Refining a nanobody against CheY

The starting design was a nanobody modelled against helices and adjoining loops of CheY, a bacterial response regulator. All structures and binding changes described here came from a computer model's assessment of predicted interfaces, and none was measured.

Target sequence: MTTKRILIIDDDDGVREIIQMCLEVAGGWEVITACCGSDGLDLAQKAQPDAILLDVMMPEMDGATTFKYLQANPETQHIPTILLTAKAKMSEKQQFIQLGVTGVITKPFEAMDLVNQIRTLLQWTE

Starting nanobody: QVQLVESGGGLVQPGGSLRLSCAASGFTFSRFLMTWVRQAPGKGPEWIADINSRGRTARDDSTKGRFTISRDNAKNTLYLQMTSLKPEDTALYYCTALGYDEGEGSEFVEYRGPGTQVTVSS

Co-folded model of the target and the binder:
């Protein structure tokens, strides 16, 4: 049984570190990280993670644009992508779902809740 | 050398149907994310739907399922099936293609066609 690998793309060092700790400790997953959309695109292709957690609000290349580029690349378009957003309104979440992402998770979150949401959205048993 | 050519537009009565086509050449169509966009006079561009190289689609809820995007990679052609057309659907409809340029490195490129006019009027 192989360990799942998740790529986190988030420009906030503190948030990125917290999410990594949550997923490694509570989820038991491998985590790789990128601090911006463009580095995230390169890593997604090279590392072929099992899933991507993608922050919506990033400077220069936001999460929606990053997701569009993931979908435009045949080598990364298969990787399920979950958006992370501070926006809790249902209408805003529906706008993101229309882009074709696997799911949307609202910040802030507690560690076990984050892991459980990821398992539910990706239909992972572990 | 890259070409995107839309066709199938025209004048149609409310409630009617049209099938738009976007014929592609000069790039590897099957590897590109294809998108339909429309633009009414005096308004900005409006994203309608896209379809990736594996056939996964995404579409704007505002058309309420009246528009269906599809592609035929063997014919290098993108389609938009439009039904239950309304006057507010009147616009120039064009396709775009987003993908890798396999030339110098892994730079993304975007191509755009000139569009086909759809006019919905009694």
């Amino acid at each position: 049984m192989t360990t799942k690998r998740i790529l986190i793309i988030d420009d906030d060092d503190g948030v990125r570190e917290i999410i990594q700790m949550c997923l490694e400790v509570a989820g038991g997953w491998e985590v790789i990280t990128a601090c911006c959309g463009s580095d995230g695109l390169d890593l997604a292709q090279k590392a072929q993670p099992d899933a991507i957690l993608l922050d919506v609000m990033m400077p220069e290349m936001d999460g929606a644009t990053t997701f569009k580029y993931l979908q435009a690349n045949p080598e990364t378009q298969h990787i399920p992508t979950i958006l992370l957003t501070a926006k809790a309104k249902m209408s805003e979440k529906q706008q993101f779902i229309q882009l074709g992402v696997t799911g949307v998770i609202t910040k802030p979150f507690e560690a076990m809740d984050l892991v459980n949401q990821i398992r539910t959205l990706l239909q992972w048993t572990e | 050398q890259v070409q995107l050519v839309e066709s199938g537009g025209g004048l149609v009565q409310p409630g009617g149907s049209l099938r738009l086509s976007c014929a592609a050449s000069g790039f590897t169509f099957s590897r590109f994310l294809m998108t339909w966009v429309r633009q009414a006079p005096g308004k900005g561009p409006e994203w309608i739907a896209d379809i990736n190289s594996r056939g996964r689609t995404a579409r704007d809820d505002s058309t309420k399922g009246r528009f269906t995007i599809s592609r035929d990679n063997a014919k290098n052609t993108l389609y938009l099936q439009m039904t239950s057309l309304k006057p507010e659907d009147t616009a120039l409809y064009y396709c775009t293609a987003l993908g890798y340029d396999e030339g110098e490195g892994s730079e993304f490129v975007e191509y755009r066609g000139p569009g086909t006019q759809v006019t919905v009027s009694s």

Residues are numbered sequentially along each chain, without an antibody scheme. The nanobody's CDR3 laid Leu98, Tyr100 and Phe108 across the target's Lys68, Tyr69, Ala72 and Asn73. In CDR2, Asn52 and Ser53 hydrogen-bonded to CheY's Gln71 and Gln77, respectively, while Arg31 and Leu33 of CDR1 rested against its Pro74 and Ala72. Each round mutated the best design so far, the incumbent, and was compared with it.

Round 1 tried R54I, which came out behind in the prediction. Arg54 had leaned against Gln77 in a CheY loop, and with isoleucine the nanobody could not be placed reliably. A branched hydrocarbon may fit poorly beside that polar residue. The starting design stayed.

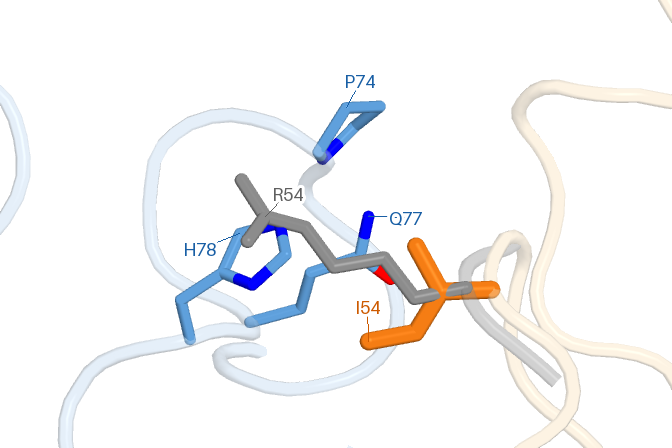
R54I near target Pro74, Gln77 and His78, with the old side chain gray, the new one orange and target residues blue. The close-ups each come from a single predicted structure, whose polar contacts are dashed; a bond that most other predictions lack is treated as absent in the text.

In round 2, R54A was computed to be strongly favorable and was kept. Alanine only grazed CheY's Gln77, but the backbone of the neighboring binder residue, Ser53, gained a hydrogen bond to that glutamine. A small side chain plausibly let CDR2 settle into a better position, so giving up a contact can pay.

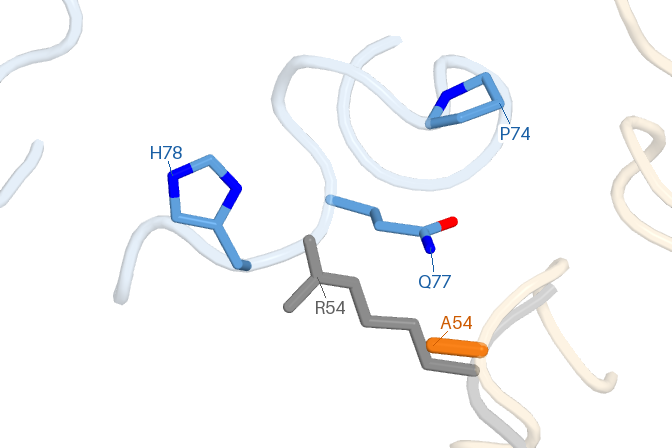
R54A beside target Pro74, Gln77 and His78.

Round 3 combined A54H, L98D and F108V and fell far behind in the prediction, so it was dropped. No dependable pose emerged. Leu98 had nestled among CheY's Lys68, Tyr69 and Ala72, with Phe108 also covering the latter two. Burying a charged aspartate there would probably be costly, although the bulkier residue at 54 or the smaller one at 108 could share the blame.

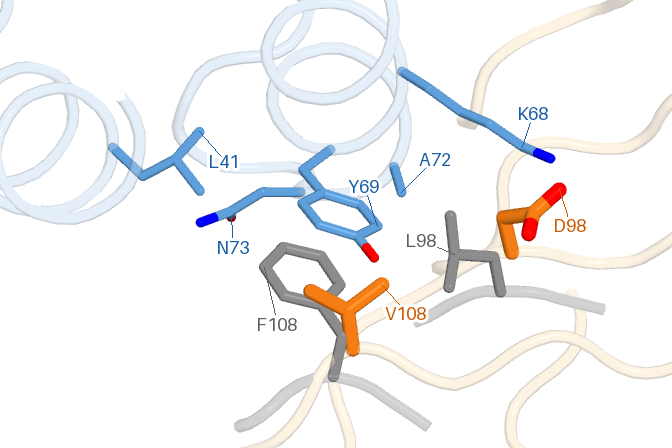
F108V and L98D with target Lys68, Tyr69, Ala72 and Asn73.

F108K, in round 4, came out ahead in the prediction and joined the incumbent. Lysine kept phenylalanine's contact with CheY's Tyr69 but gave up Ala72. The contacts do not explain the gain, though they suggest that this position needed no aromatic ring.

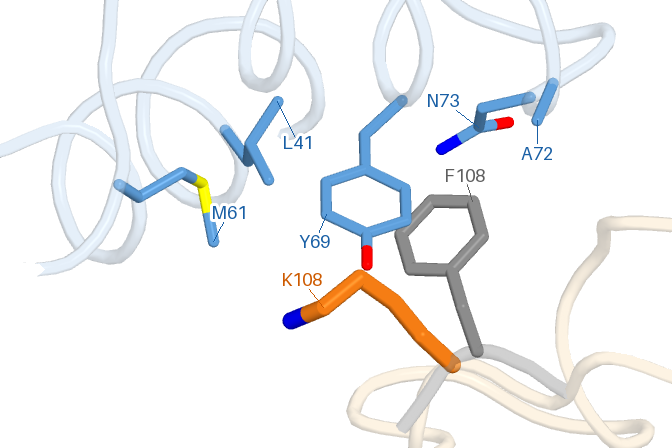
F108K near target Leu41, Met61, Tyr69 and Ala72.

Round 5 brought R59S, G105S and S106R, which were computed to be favorable together and were carried forward. Position 59 brushed CheY's Gln98 before and after, and position 105 still had no lasting contact. Arg106 newly reached the edge of the target's Gln45 and Asn73. Its long polar side chain may suit those amides, but no single mutation can be credited.

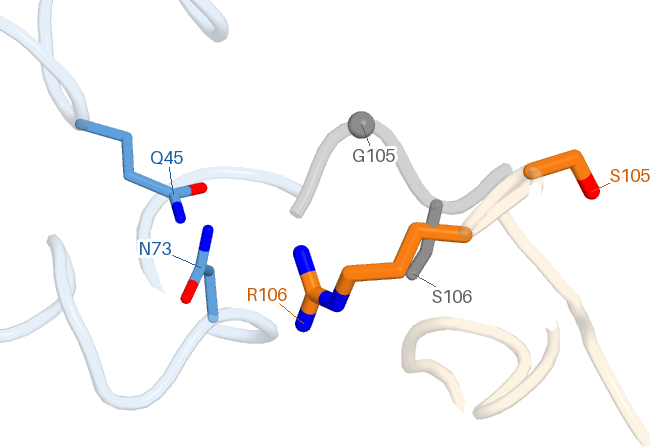
S106R and G105S with target Gln45 and Asn73.

Pairing N52S with A58Y in round 6 was computed to be strongly unfavorable, and the incumbent stood. Asn52 had hydrogen-bonded to CheY's Gln71 and lain against Gln77, while the binder's Ala58 met the target's Leu99. The variant had no convincing placement. Serine may have been too short for the bond, or tyrosine too large for alanine's space.

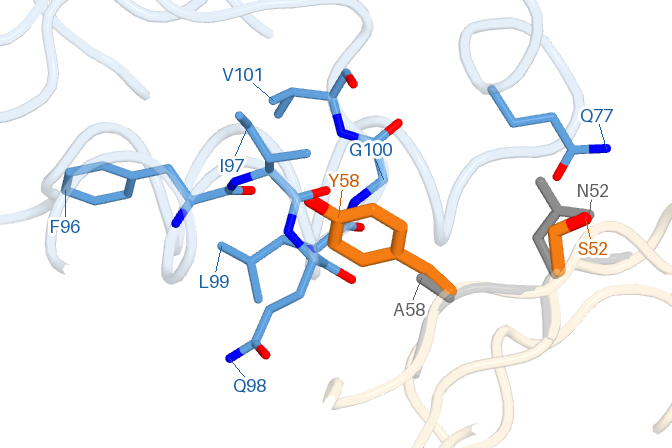
A58Y and N52S laid onto the earlier pose, near target Gln77, Gln98 and Leu99.

Round 7 restored two original arginines through A54R and S59R, and came out far behind in the prediction. Arg54 only skimmed CheY's Gln77, while the backbone of Arg59 bonded to its Gln98. The binder's Trp47 and Tyr100 gained contacts, but CDR1 lost its hold on the target's Gln71, Ala72 and Pro74. Round 2 makes Arg54 a likely contributor. Neither reversal was kept.

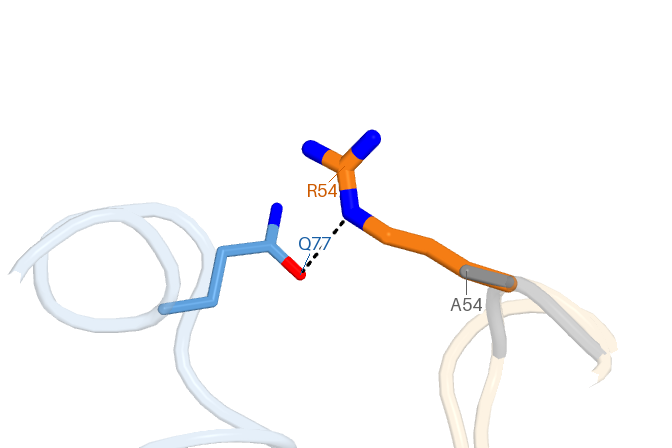
A54R beside target Gln77, with the old binder laid onto the new pose.

In round 8, R106T left predicted binding about level. Threonine lost arginine's faint contacts with CheY's Gln45 and Asn73, suggesting that they were worth little at this stage. The incumbent retained Arg106.

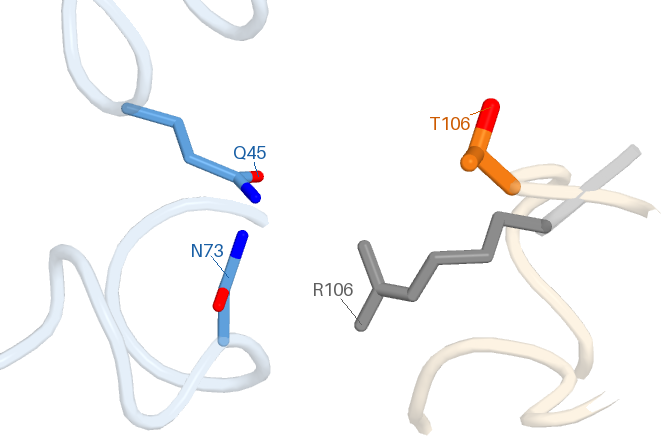
R106T with target Gln45 and Asn73.

Round 9 introduced D101F and K108P, and the pair came out ahead in the prediction, making a new incumbent. Position 101 had no stable contact either way, and proline sat against CheY's Tyr69 as lysine had. Nearby, Tyr100 gained a hydrogen bond to the target's Tyr69 backbone and contact with its Ala72, while Ser105 bonded to CheY's Asp42. Proline restricts a backbone and may have helped shape CDR3, but its effect cannot be separated from that of Phe101.

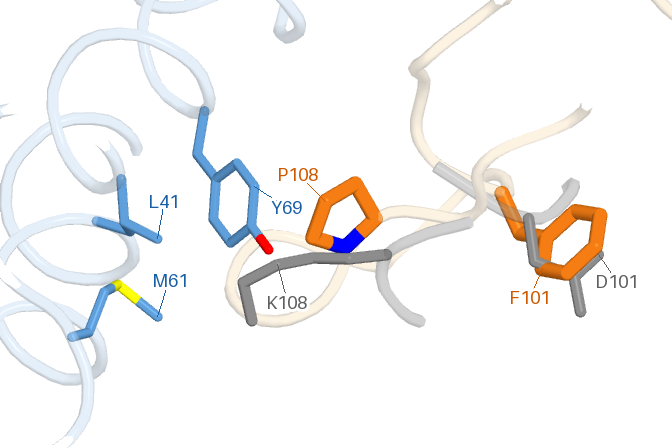
K108P and D101F with target Leu41, Met61 and Tyr69.

S53G and A54G, in round 10, were computed to be unfavorable and were set aside. Ser53 had held CheY's Gln77 through both side chain and backbone, whereas the glycines scarcely reached it. A hydrogen bond that the incumbent's Arg106 now made to the target's Ser38 also disappeared. Losing the serine hydroxyl and loosening the loop could both have mattered.

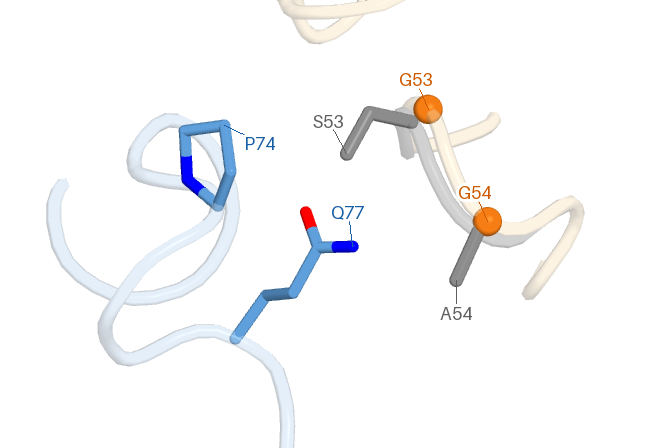
S53G and A54G beside target Pro74 and Gln77.

Round 11 tested S53V alone, which landed far behind in the prediction. The model found no trustworthy arrangement for the complex. Valine has no hydroxyl to offer CheY's Gln77, and its branching may also have obstructed the backbone bond. Ser53 stayed.

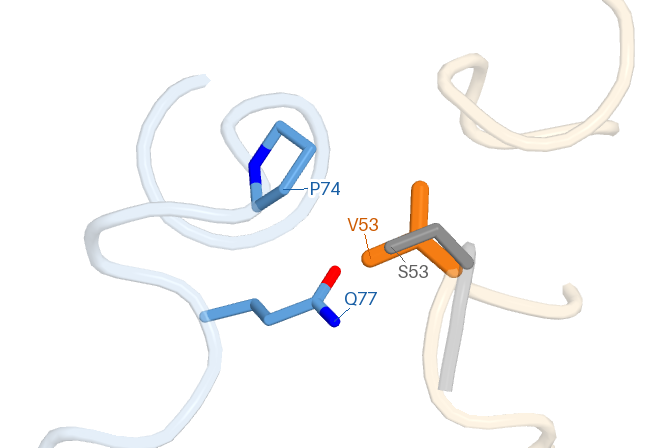
S53V laid onto the earlier pose, near target Pro74 and Gln77.

In round 12, R56L, L98K and Y100F were computed to be strongly unfavorable and were discarded. The nanobody shifted, losing the bonds from its Arg56 and Tyr100 to the backbones of CheY's Gly100 and Tyr69, along with those from its Ser105 and Arg106. Leu56 instead met the target's Met57, Lys98 formed a salt bridge with its Asp11, and Phe100 lay against its Pro59 and Glu60. A new salt bridge evidently need not repay the loss of an established interface.

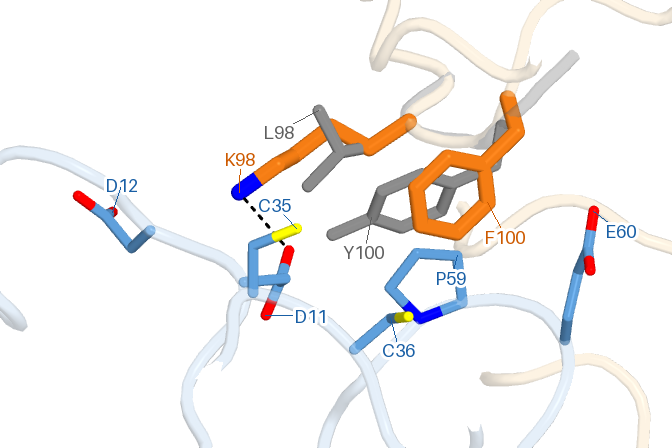
Y100F and L98K near target Asp11, Pro59 and Glu60, with the old binder laid onto the new pose.

L98W with Y100H put round 13 far behind in the prediction, leaving the incumbent in place. The nanobody adopted a different pose, with both new residues against CheY's Ile18 and the tryptophan also on the target's Pro108 and Phe109. Tryptophan may have been too big for leucine's seat, although histidine could also have disrupted the original fit.

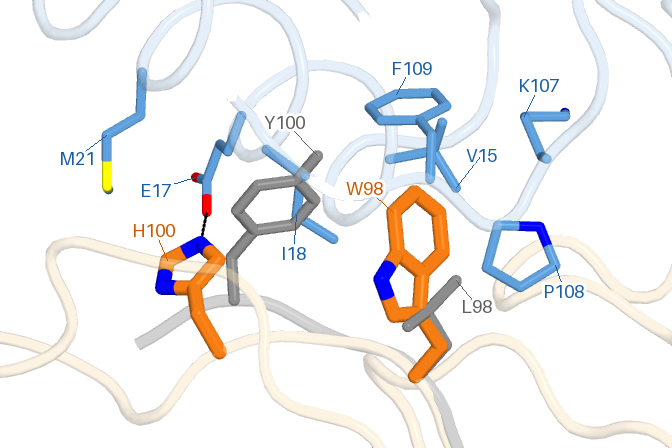
L98W and Y100H near target Ile18, Pro108 and Phe109, with the old binder laid onto the new pose.

Round 14 made the single mutation Y100K, computed to be strongly unfavorable and not retained. Tyrosine had bonded to CheY's Tyr69 backbone and covered its Ala72 and Asn73, while lysine made only glancing contact with its Gln45 and Asn73. The pose moved, and the binder's Arg56 and Ser105 lost their hydrogen bonds, suggesting that Tyr100 helped position the whole nanobody.

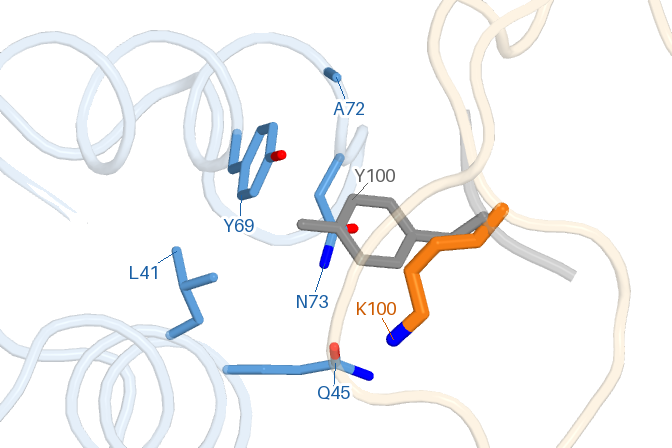
Y100K with target Gln45, Tyr69, Ala72 and Asn73.

Y100L, in round 15, came out far behind in the prediction, and Tyr100 remained. The variant could not be positioned with any certainty. Leucine offers neither a flat ring nor a hydroxyl for the target's backbone, so hydrophobic character alone appeared insufficient.

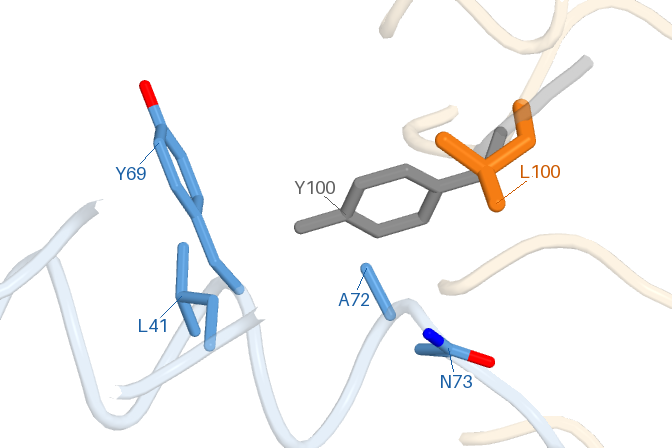
Y100L laid onto the earlier pose, near target Tyr69, Ala72 and Asn73.

Round 16 combined R31P, G99Y and S105T, which were computed to be strongly unfavorable and were dropped. Arg31 had rested on CheY's Pro74, Gly99 had just reached its Ala72, and Ser105 had engaged its Asp42 and Gln45. With no reliable pose, the cause is uncertain: proline might have distorted CDR1, or either larger residue might have crowded CDR3.

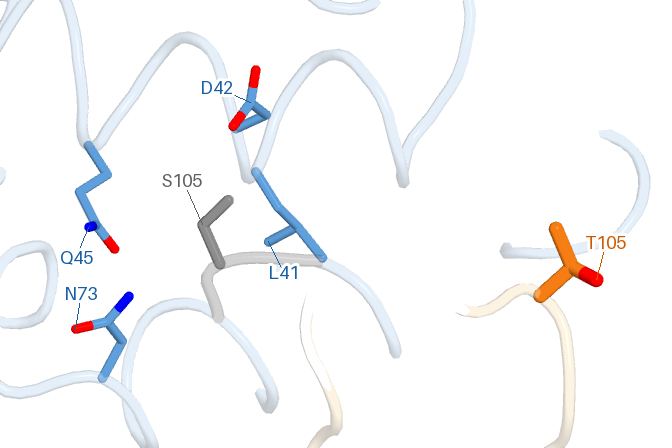
S105T laid onto the earlier pose, near target Asp42, Gln45 and Asn73.

The best design was the incumbent from round 9. It carried R54A, R59S, D101F, G105S, S106R and F108P, came out far ahead of the start in the prediction, and had a confidently modelled interface.

Final nanobody: QVQLVESGGGLVQPGGSLRLSCAASGFTFSRFLMTWVRQAPGKGPEWIADINSAGRTASDDSTKGRFTISRDNAKNTLYLQMTSLKPEDTALYYCTALGYFEGESREPVEYRGPGTQVTVSS

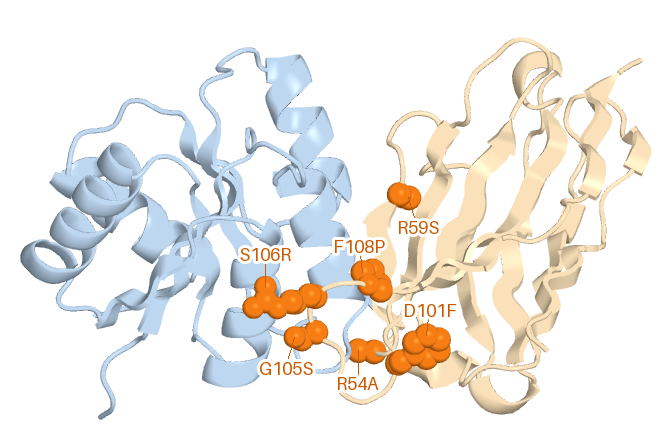
The final complex, with CheY pale blue, the nanobody pale orange and side chains that differ from the start as orange spheres.

Against CheY, the predictions favor a binder anchored on the target's stretch from Lys68 to Asn73 by a medium-sized hydrophobic Leu98 and by Tyr100, with both its ring and its hydroxyl. In CDR2 they favor polar Asn52 and Ser53 for the target's Gln71 and Gln77, beside a compact Ala54. The evidence is most direct at binder positions 53, 54 and 100, since 52 and 98 changed only alongside other residues.

Around that core, the favored design bonded Ser105 to CheY's Asp42 and paired Arg106 with its acidic Asp39 and Asp42, though those salt bridges were never tested alone. Binder position 108 accepted lysine or proline against the target's Tyr69. The predictions discourage bulky residues at binder position 54, removing the Ser53 hydroxyl, replacing Tyr100 and, more tentatively, adding charge or bulk at 98.